# Point mutations in a minibinder against a transcriptional regulator

A helical lysine stood out on the target, a transcriptional regulator, because acidic, aromatic and basic side chains of the starting 93-residue minibinder all converged on it. Nothing here was measured experimentally: the structures and the effects on binding were all computed.

Target sequence: MRLTSGDEPQDQHGLDATVANVTDSNNRQPSGTAMKPETAAKKLGIYLPAAPEDFQNNAVTHAELRELQQNPPEWLARLRREGPHPRPVVAQKLGISISALKRAELDKPLTTAEIKELLADQPEWLGAERQKLAENRNAENAE

Starting binder sequence: SNYNGGDMEVELDKNLDGTFIMFIYADPEDKERIASYLRGLLPVTVTVIPYSRVTLDHVPLSEEELKELAKKVAKKFGYKEDVPVEVHDNYVQ

This is the structural model for those sequences.
Amino acid sequence: MRLTSGDEPQDQHGLDATVANVTDSNNRQPSGTAMKPETAAKKLGIYLPAAPEDFQNNAVTHAELRELQQNPPEWLARLRREGPHPRPVVAQKLGISISALKRAELDKPLTTAEIKELLADQPEWLGAERQKLAENRNAENAE
Amino acid sequence: SNYNGGDMEVELDKNLDGTFIMFIYADPEDKERIASYLRGLLPVTVTVIPYSRVTLDHVPLSEEELKELAKKVAKKFGYKEDVPVEVHDNYVQ
């Protein structure tokens, strides 16, 4: 994962201003900072409410996130494969803009199966939005 | 180039040290180009997450500077410059 910059553990960062980094509470000791599960889910590309409760309720250290990226557990691999997917992933898989997704009031998590069903039995609004995005890109003069 | 029909959205998650994690949601075909541009502009780690976003870690710019950066990126890659930006905290209480 791109987080493998080869940087030192937490002690090199400019945030090492207090002994607190050494005395932080048990299982959630940050490697510099602990991120909210919401932020971690965004970095993992997953829909947080579908993750295990333990993931949803605990801060995630930099080291834990790296471990999840490098060795994804089954729940993470399943979420990435099957969803439900967060808005940006849904829009991308449907081939429409995020604005188009919001206009259709389909601004909610969808599973891979639901996305496939929409693409297979495409409602007119989806076909139109897919065509609009594709045409805008094709209609531009050559760069 | 002209407007490409895509939309950009940005989320800023503020770290305890005052730096930000910046998430840029853009069209899939642009993400690597945007990441490359940002790597040349800022000395920060830039990651492309499949299907989702370009992520910048530990950006040492202010919220206002990041909003201006968002407009600059949008303009350069043909998106609307009125980029929605959401700001959240990213630290343990």

That lysine, Lys42, shared a helix with target Thr39 and Lys43. Binder Phe23 rested against this group, with Glu11, Asp13 and Asp57 forming salt bridges to the lysines. Elsewhere the binder met target Pro88, Val89, Gln92 and Ser99 and reached Arg137. Each mutation was made in the current lead, the best binder design up to that point, and judged against it.

## Methionine in place of Phe23

The mutant with methionine in place of Phe23 ranked lower than the starting design. From the binder's second strand, the phenyl ring had lain against target Thr39, Lys42 and Lys43. The mutant could not be placed reliably, so its contacts were unknown. A flexible methionine was probably a poorer match than a flat ring for the hydrocarbon stems of the lysines.

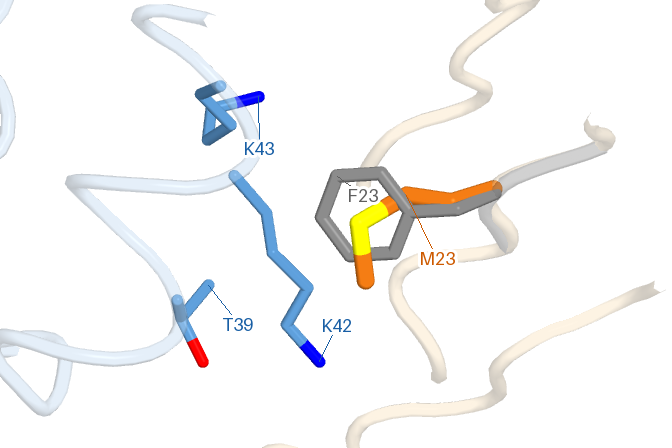
Methionine (orange) in place of Phe23 (gray), overlaid on the earlier pose, with target Thr39, Lys42 and Lys43 in blue. The close-ups each come from a single predicted structure, whose polar contacts are dashed; the description keeps to bonds found in a majority of the models.

## Leucine in place of Asp13

Leucine in place of Asp13, on the first strand, caused a large predicted loss. The aspartate had formed a hydrogen bond with target Thr39 and a salt bridge with target Lys42. A leucine side chain can provide neither, which may explain why no dependable binding pose emerged.

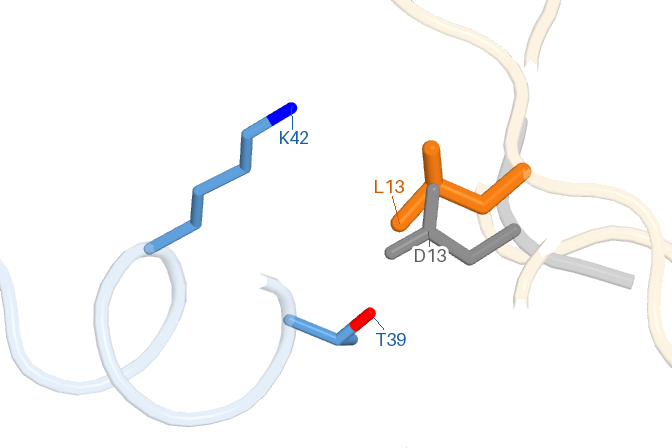
Leucine in place of Asp13, with target Thr39 and Lys42.

## Asparagine in place of Asp13

With asparagine in place of Asp13, the design came out far behind in the prediction, and its position on the target was uncertain. Asparagine has nearly the shape of aspartate and can still form hydrogen bonds, but it is neutral. Together with the leucine result, this suggested that the negative charge facing target Lys42 was the important feature.

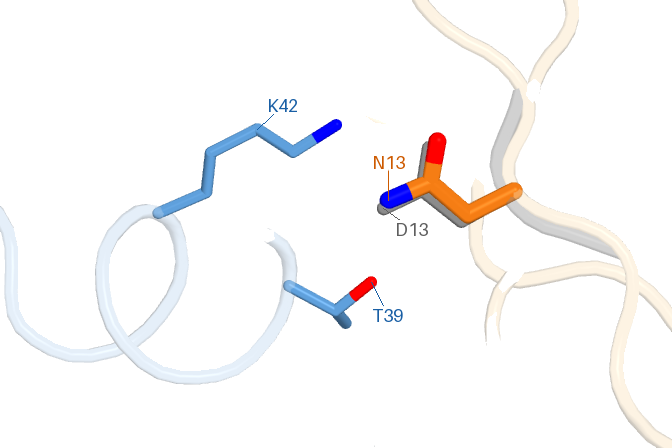
Asparagine in place of Asp13, superimposed on the earlier pose beside target Thr39 and Lys42.

## Aspartate in place of Ile21

Aspartate in place of Ile21, on the second strand, produced a large predicted gain. The isoleucine had only grazed target Thr39 and Lys43, whereas the aspartate lay against Lys43 and formed a salt bridge with it. Binder Arg53 also gained contact with target Pro88. The likely benefit was that an underused hydrophobic position now complemented a nearby positive charge. This mutant became the current lead.

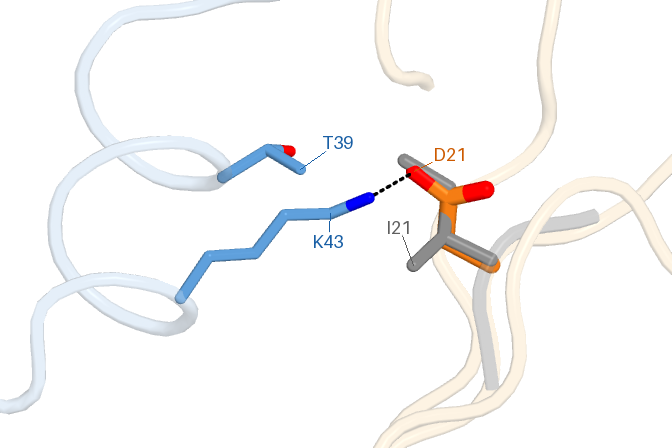
Aspartate in place of Ile21, with target Thr39 and Lys43.

## Leucine in place of Phe23

Predicted affinity decreased sharply with leucine in place of Phe23. The ring that had covered target Thr39, Lys42 and Lys43 was gone, and the modelled complex was too uncertain to interpret. Leucine and methionine are both hydrophobic, so that property alone seemed insufficient, and the breadth and flatness of phenylalanine probably mattered.

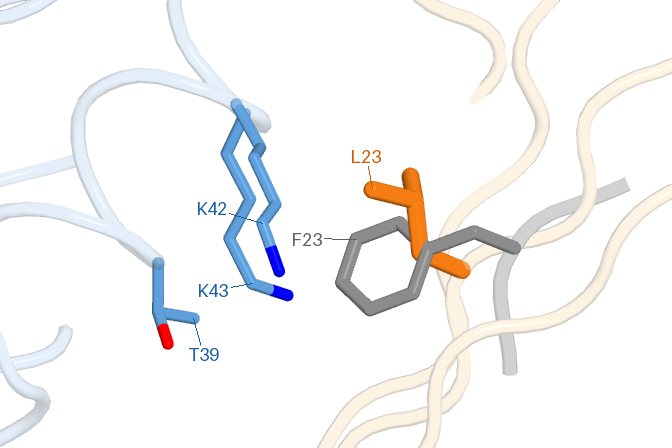
Leucine in place of Phe23, beside target Thr39, Lys42 and Lys43.

## Leucine in place of Glu29

Leucine in place of Glu29, in the binder's first helix, ranked far lower than the current lead. The leucine still touched target Arg137 but could not retain the glutamate's salt bridge to it, and binder Arg53 lost contact with target Pro88. In this version of the binder, the charge pair may have helped to hold the helix against the target.

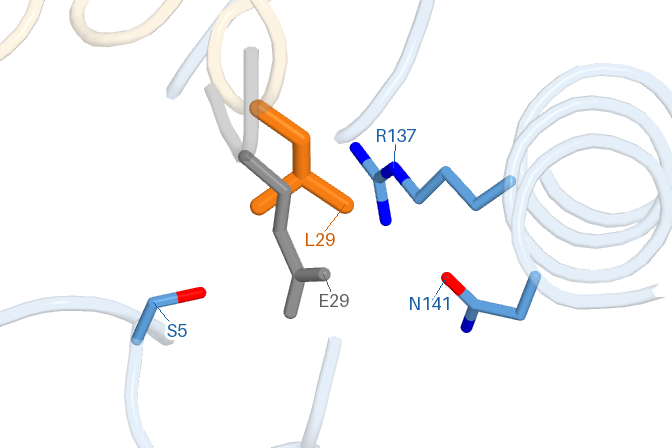
Leucine in place of Glu29, with target Ser5, Arg137 and Asn141.

## Isoleucine in place of Lys31

The mutant carrying isoleucine in place of Lys31 was expected to be a much weaker binder. This first-helix lysine had donated a hydrogen bond to target Gln92, while isoleucine found no lasting partner. The binder shifted, gaining contacts with target Lys36 and Ala59 but losing others, including that of its Phe23 with target Thr39. A short, branched, nonpolar side chain apparently could not maintain the original register.

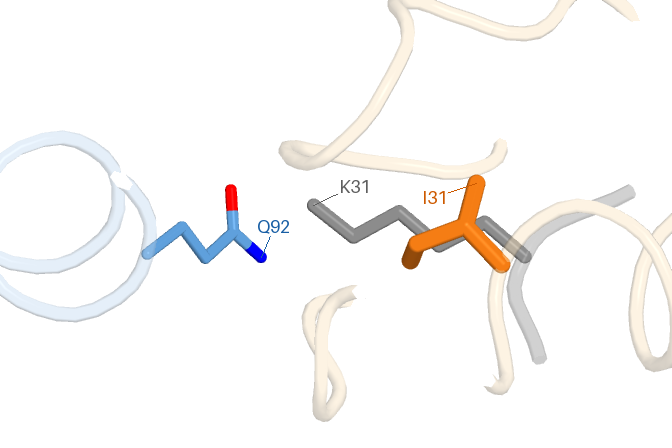
Isoleucine in place of Lys31, with target Gln92.

## Lysine in place of Pro28

Predicted affinity increased with lysine in place of Pro28, at the start of the first helix. Both residues leaned on target Gln92, and the differences lay elsewhere. Binder Asp27 and Asp30 gained salt bridges to target Arg137, although binder Arg33 came close to that like charge and binder Ser52 lost a backbone hydrogen bond to Gln92. Removing the rigid proline may have let the neighbouring residues settle differently. The mutation joined Asp21 in the current lead.

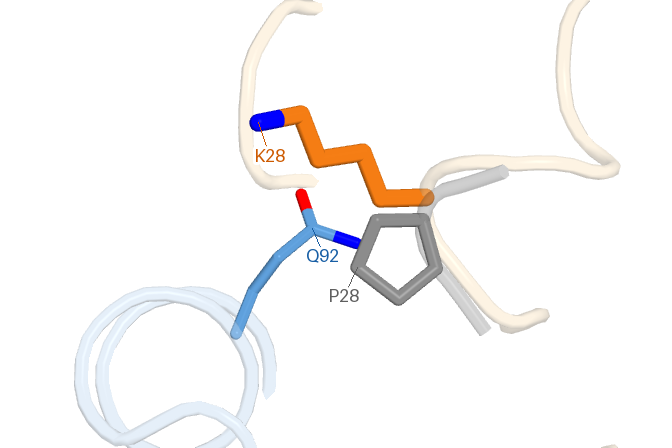
Lysine in place of Pro28, next to target Gln92.

## Glutamate in place of Asp57

Glutamate in place of Asp57, in a binder loop, brought a large predicted loss. The salt bridge to target Lys43 survived, and binder Asn4 gained a backbone hydrogen bond to target Asn136. However, binder Asn90 lost its packing against target Met35 and its hydrogen bond to the backbone of target Lys36. Accommodating an extra methylene group may have disturbed this adjoining patch even though the charge was conserved.

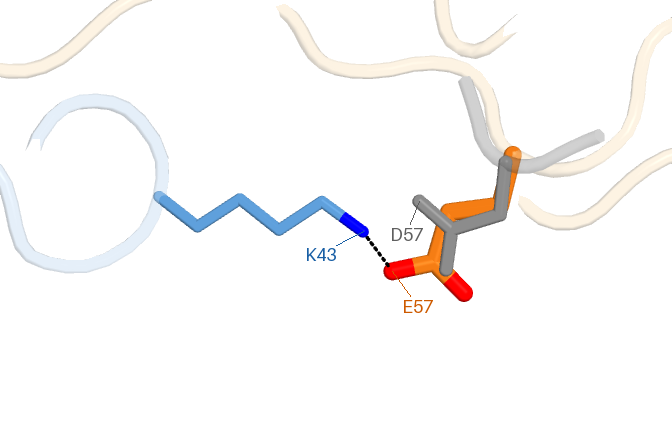
Glutamate in place of Asp57, with target Lys43.

## Phenylalanine in place of Ile49

With phenylalanine in place of Ile49, on the third strand, the mutant ranked far lower. The ring kept the isoleucine's contact with target Lys43 and also reached target Leu44. Binder Asp7 stopped packing against target Ser99, while binder Arg33 moved away from target Arg137. These changes did not readily explain so large an effect, although the ring may have been too bulky.

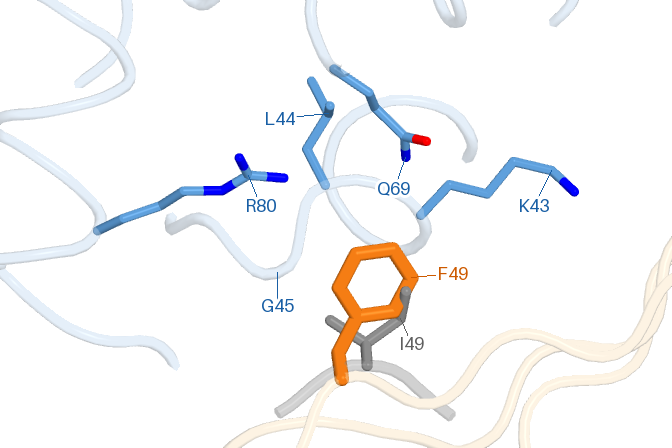
Phenylalanine in place of Ile49, among target Lys43, Leu44, Gly45, Gln69 and Arg80.

## Asparagine in place of Lys28

Asparagine in place of Lys28 left predicted affinity about the same. Packing against target Gln92 gave way to a backbone hydrogen bond, and binder Tyr25 and Ala26 also engaged that glutamine, while binder Tyr51 lost contact with target Val89. The earlier predicted gain at this position thus seemed to owe more to removing proline than to adding a positive charge. Lys28 was retained.

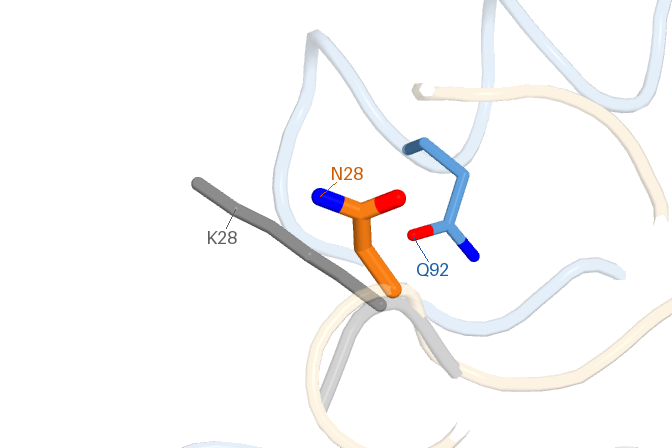
Asparagine in place of Lys28, beside target Gln92.

## Glutamine in place of Ala26

Glutamine in place of Ala26 put the design far behind in the prediction. Neither residue made a persistent target contact from this loop before the first helix, yet the binder changed position. Its Asp27 exchanged a salt bridge with target Arg137 for contact with target Leu133, and its Lys28 moved from target Gln92 to target Glu140. The larger side chain presumably acted indirectly, by altering how the loop and helix sat.

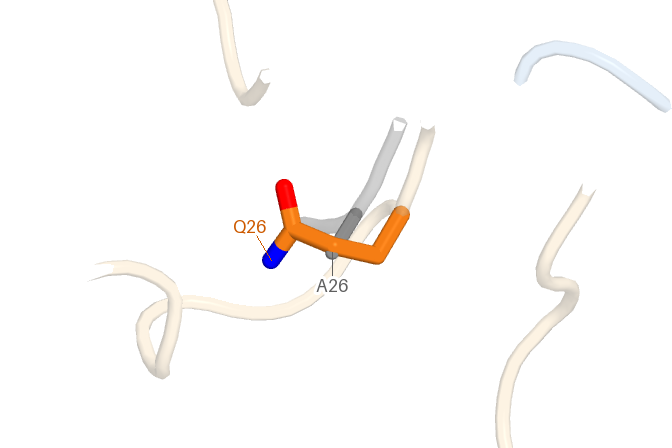
Glutamine in place of Ala26, with no target residue near enough to be drawn.

## Asparagine in place of Arg53

The mutant with asparagine in place of Arg53, on the fourth strand, came out ahead in the prediction. In the current lead, the arginine had merely rested against target Lys42, whereas asparagine formed a hydrogen bond to that residue's backbone. A compact neutral amide plausibly suited the position by supplying this bond without putting a positive charge beside the lysine. The mutation was carried forward with Asp21 and Lys28.

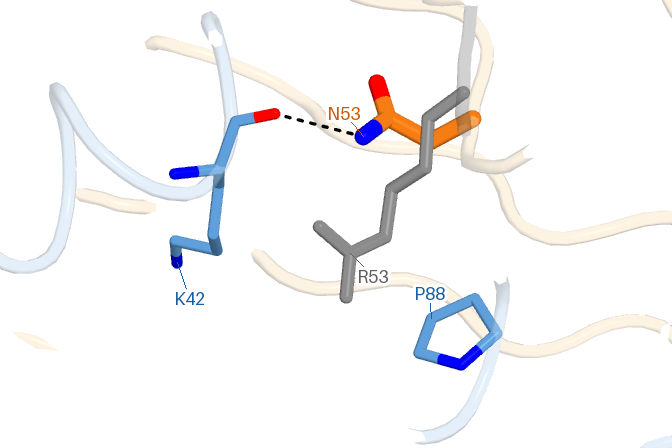
Asparagine in place of Arg53, with target Lys42 and Pro88.

## Arginine in place of Lys31

Arginine in place of Lys31 was expected to give a weaker binder. The hydrogen bond to target Gln92 persisted, binder Glu9 gained contact with target Ile98, and binder Tyr91 added a backbone hydrogen bond to target Lys36. The contacts therefore did not account for the result. Considered alongside isoleucine, it suggested that lysine's slender shape might matter as well as its hydrogen bond.

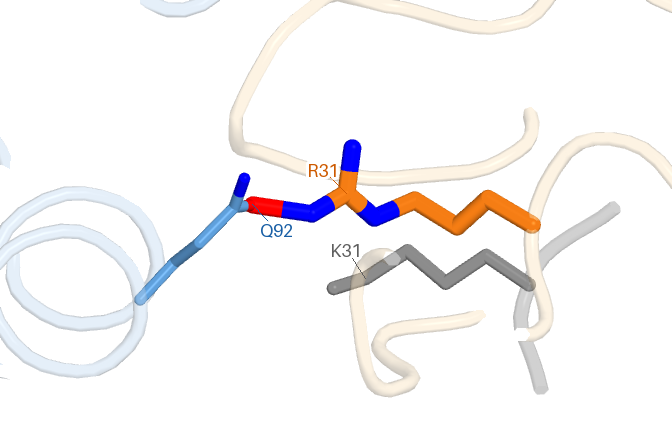
Arginine in place of Lys31, beside target Gln92.

## Glycine in place of Phe23

A large predicted loss followed from glycine in place of Phe23. Without a side chain, the position lost its hold on target Thr39, Lys42 and Lys43, and the binder moved. Its first strand picked up some packing, but its Asn53 lost the hydrogen bond to target Lys42 and its Glu29 no longer lay against target Arg137. As with methionine and leucine, the result pointed to the ring as an anchor for the pose.

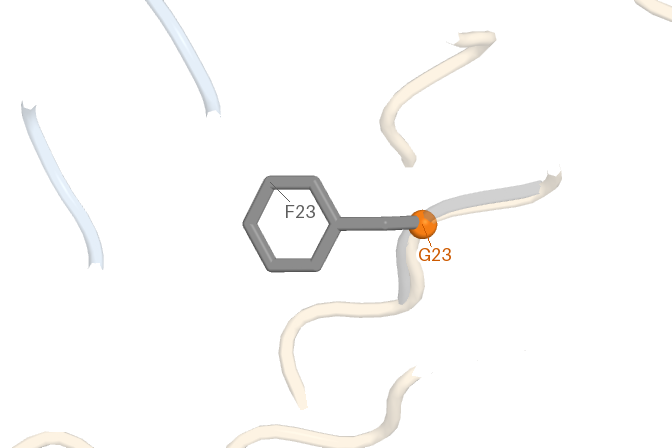
Glycine in place of Phe23, with the earlier binder overlaid on the new pose and no target residue close enough to show.

## Arginine in place of Lys28

With arginine in place of Lys28, the mutant ranked about level with the current lead and was not adopted. Arginine lay against target Gln92 as lysine had. Binder Asp7 gained a hydrogen bond to the backbone of target Ile98, while binder Glu29 lost its salt bridge to target Arg137. Position 28 appeared tolerant of different polar side chains.

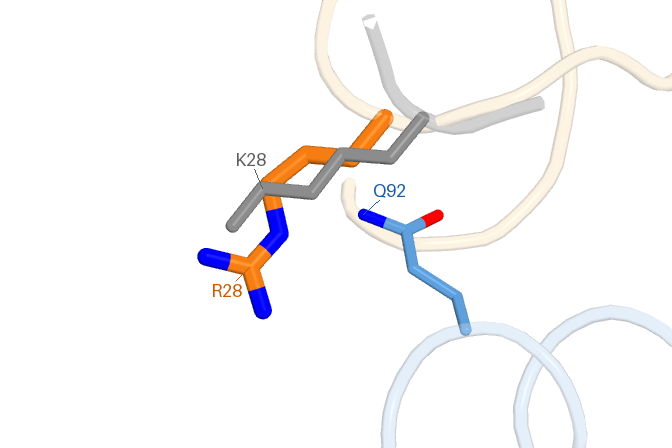
Arginine in place of Lys28, with target Gln92.

## Leucine in place of Glu29, with Lys28 and Asn53 present

In this background, leucine in place of Glu29 made little difference to predicted affinity. It again kept contact with target Arg137 and gave up the salt bridge. This time, however, binder Glu9 paired with target Arg87, and binder Asp7 and Glu9 both engaged target Ile98, which may have compensated. The contrast with the earlier large predicted loss indicated that a mutation's cost can depend on the rest of the binder. Glu29 was kept.

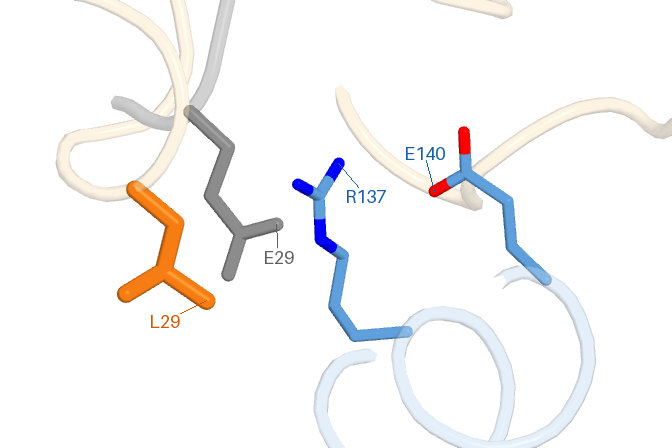
Leucine in place of Glu29, near target Arg137 and Glu140.

## Leucine in place of Asn53

Predicted affinity decreased greatly with leucine in place of Asn53. The hydrogen bond to the backbone of target Lys42 was reduced to a glancing contact. Binder Tyr51 also parted from target Val89, and binder Thr55 from target Lys43. Since leucine is also neutral and of similar size, the advantage of asparagine over arginine probably involved its amide as well as the removal of charge.

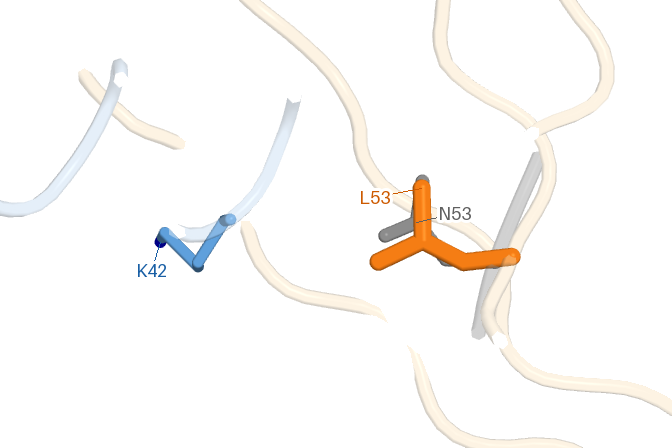
Leucine in place of Asn53, beside target Lys42.

## The resulting design

The best design combined aspartate in place of Ile21, lysine in place of Pro28 and asparagine in place of Arg53. It ranked far higher than the starting binder, and its interface was predicted with confidence.

Final binder sequence: SNYNGGDMEVELDKNLDGTFDMFIYADKEDKERIASYLRGLLPVTVTVIPYSNVTLDHVPLSEEELKELAKKVAKKFGYKEDVPVEVHDNYVQ

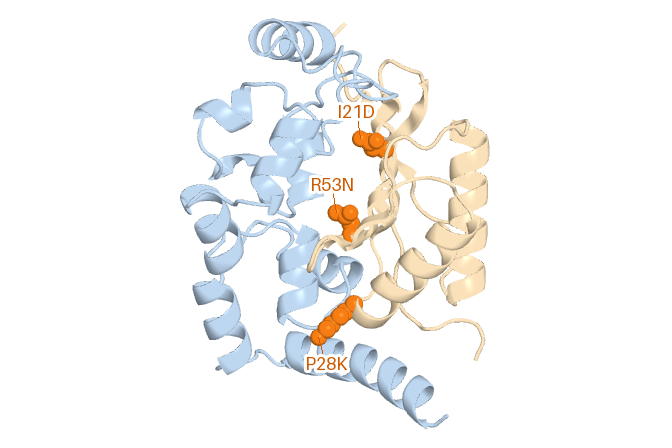
The whole final complex, with the target in pale blue, the binder in pale orange and the side chains that differ from the start as orange spheres.

## What the predictions favored at this target

Against target Thr39, Lys42 and Lys43, the predictions favored an aromatic ring surrounded by short acidic side chains. On the binder, Phe23 supplied the ring, Asp13 paired with target Lys42, and Asp21 and Asp57 paired with target Lys43. A small neutral amide at binder position 53 suited the backbone of target Lys42.

Near target Gln92, lysine was preferred at binder position 31, while lysine, asparagine and arginine served about equally at position 28. Glutamate at binder position 29 was the safer partner for target Arg137, although its value depended on context. Binder Asp7, Glu9, Glu11, Tyr25, Tyr51 and Asn90 also lined the final interface but were never varied.

The changes to avoid, according to the predictions, were removing the ring at binder position 23, neutralizing position 13, leaving proline at 28, and placing nonpolar side chains at 21, 31 or 53. Added size was also disfavored at 26, 31, 49 and 57, even where the larger residue kept the original contact.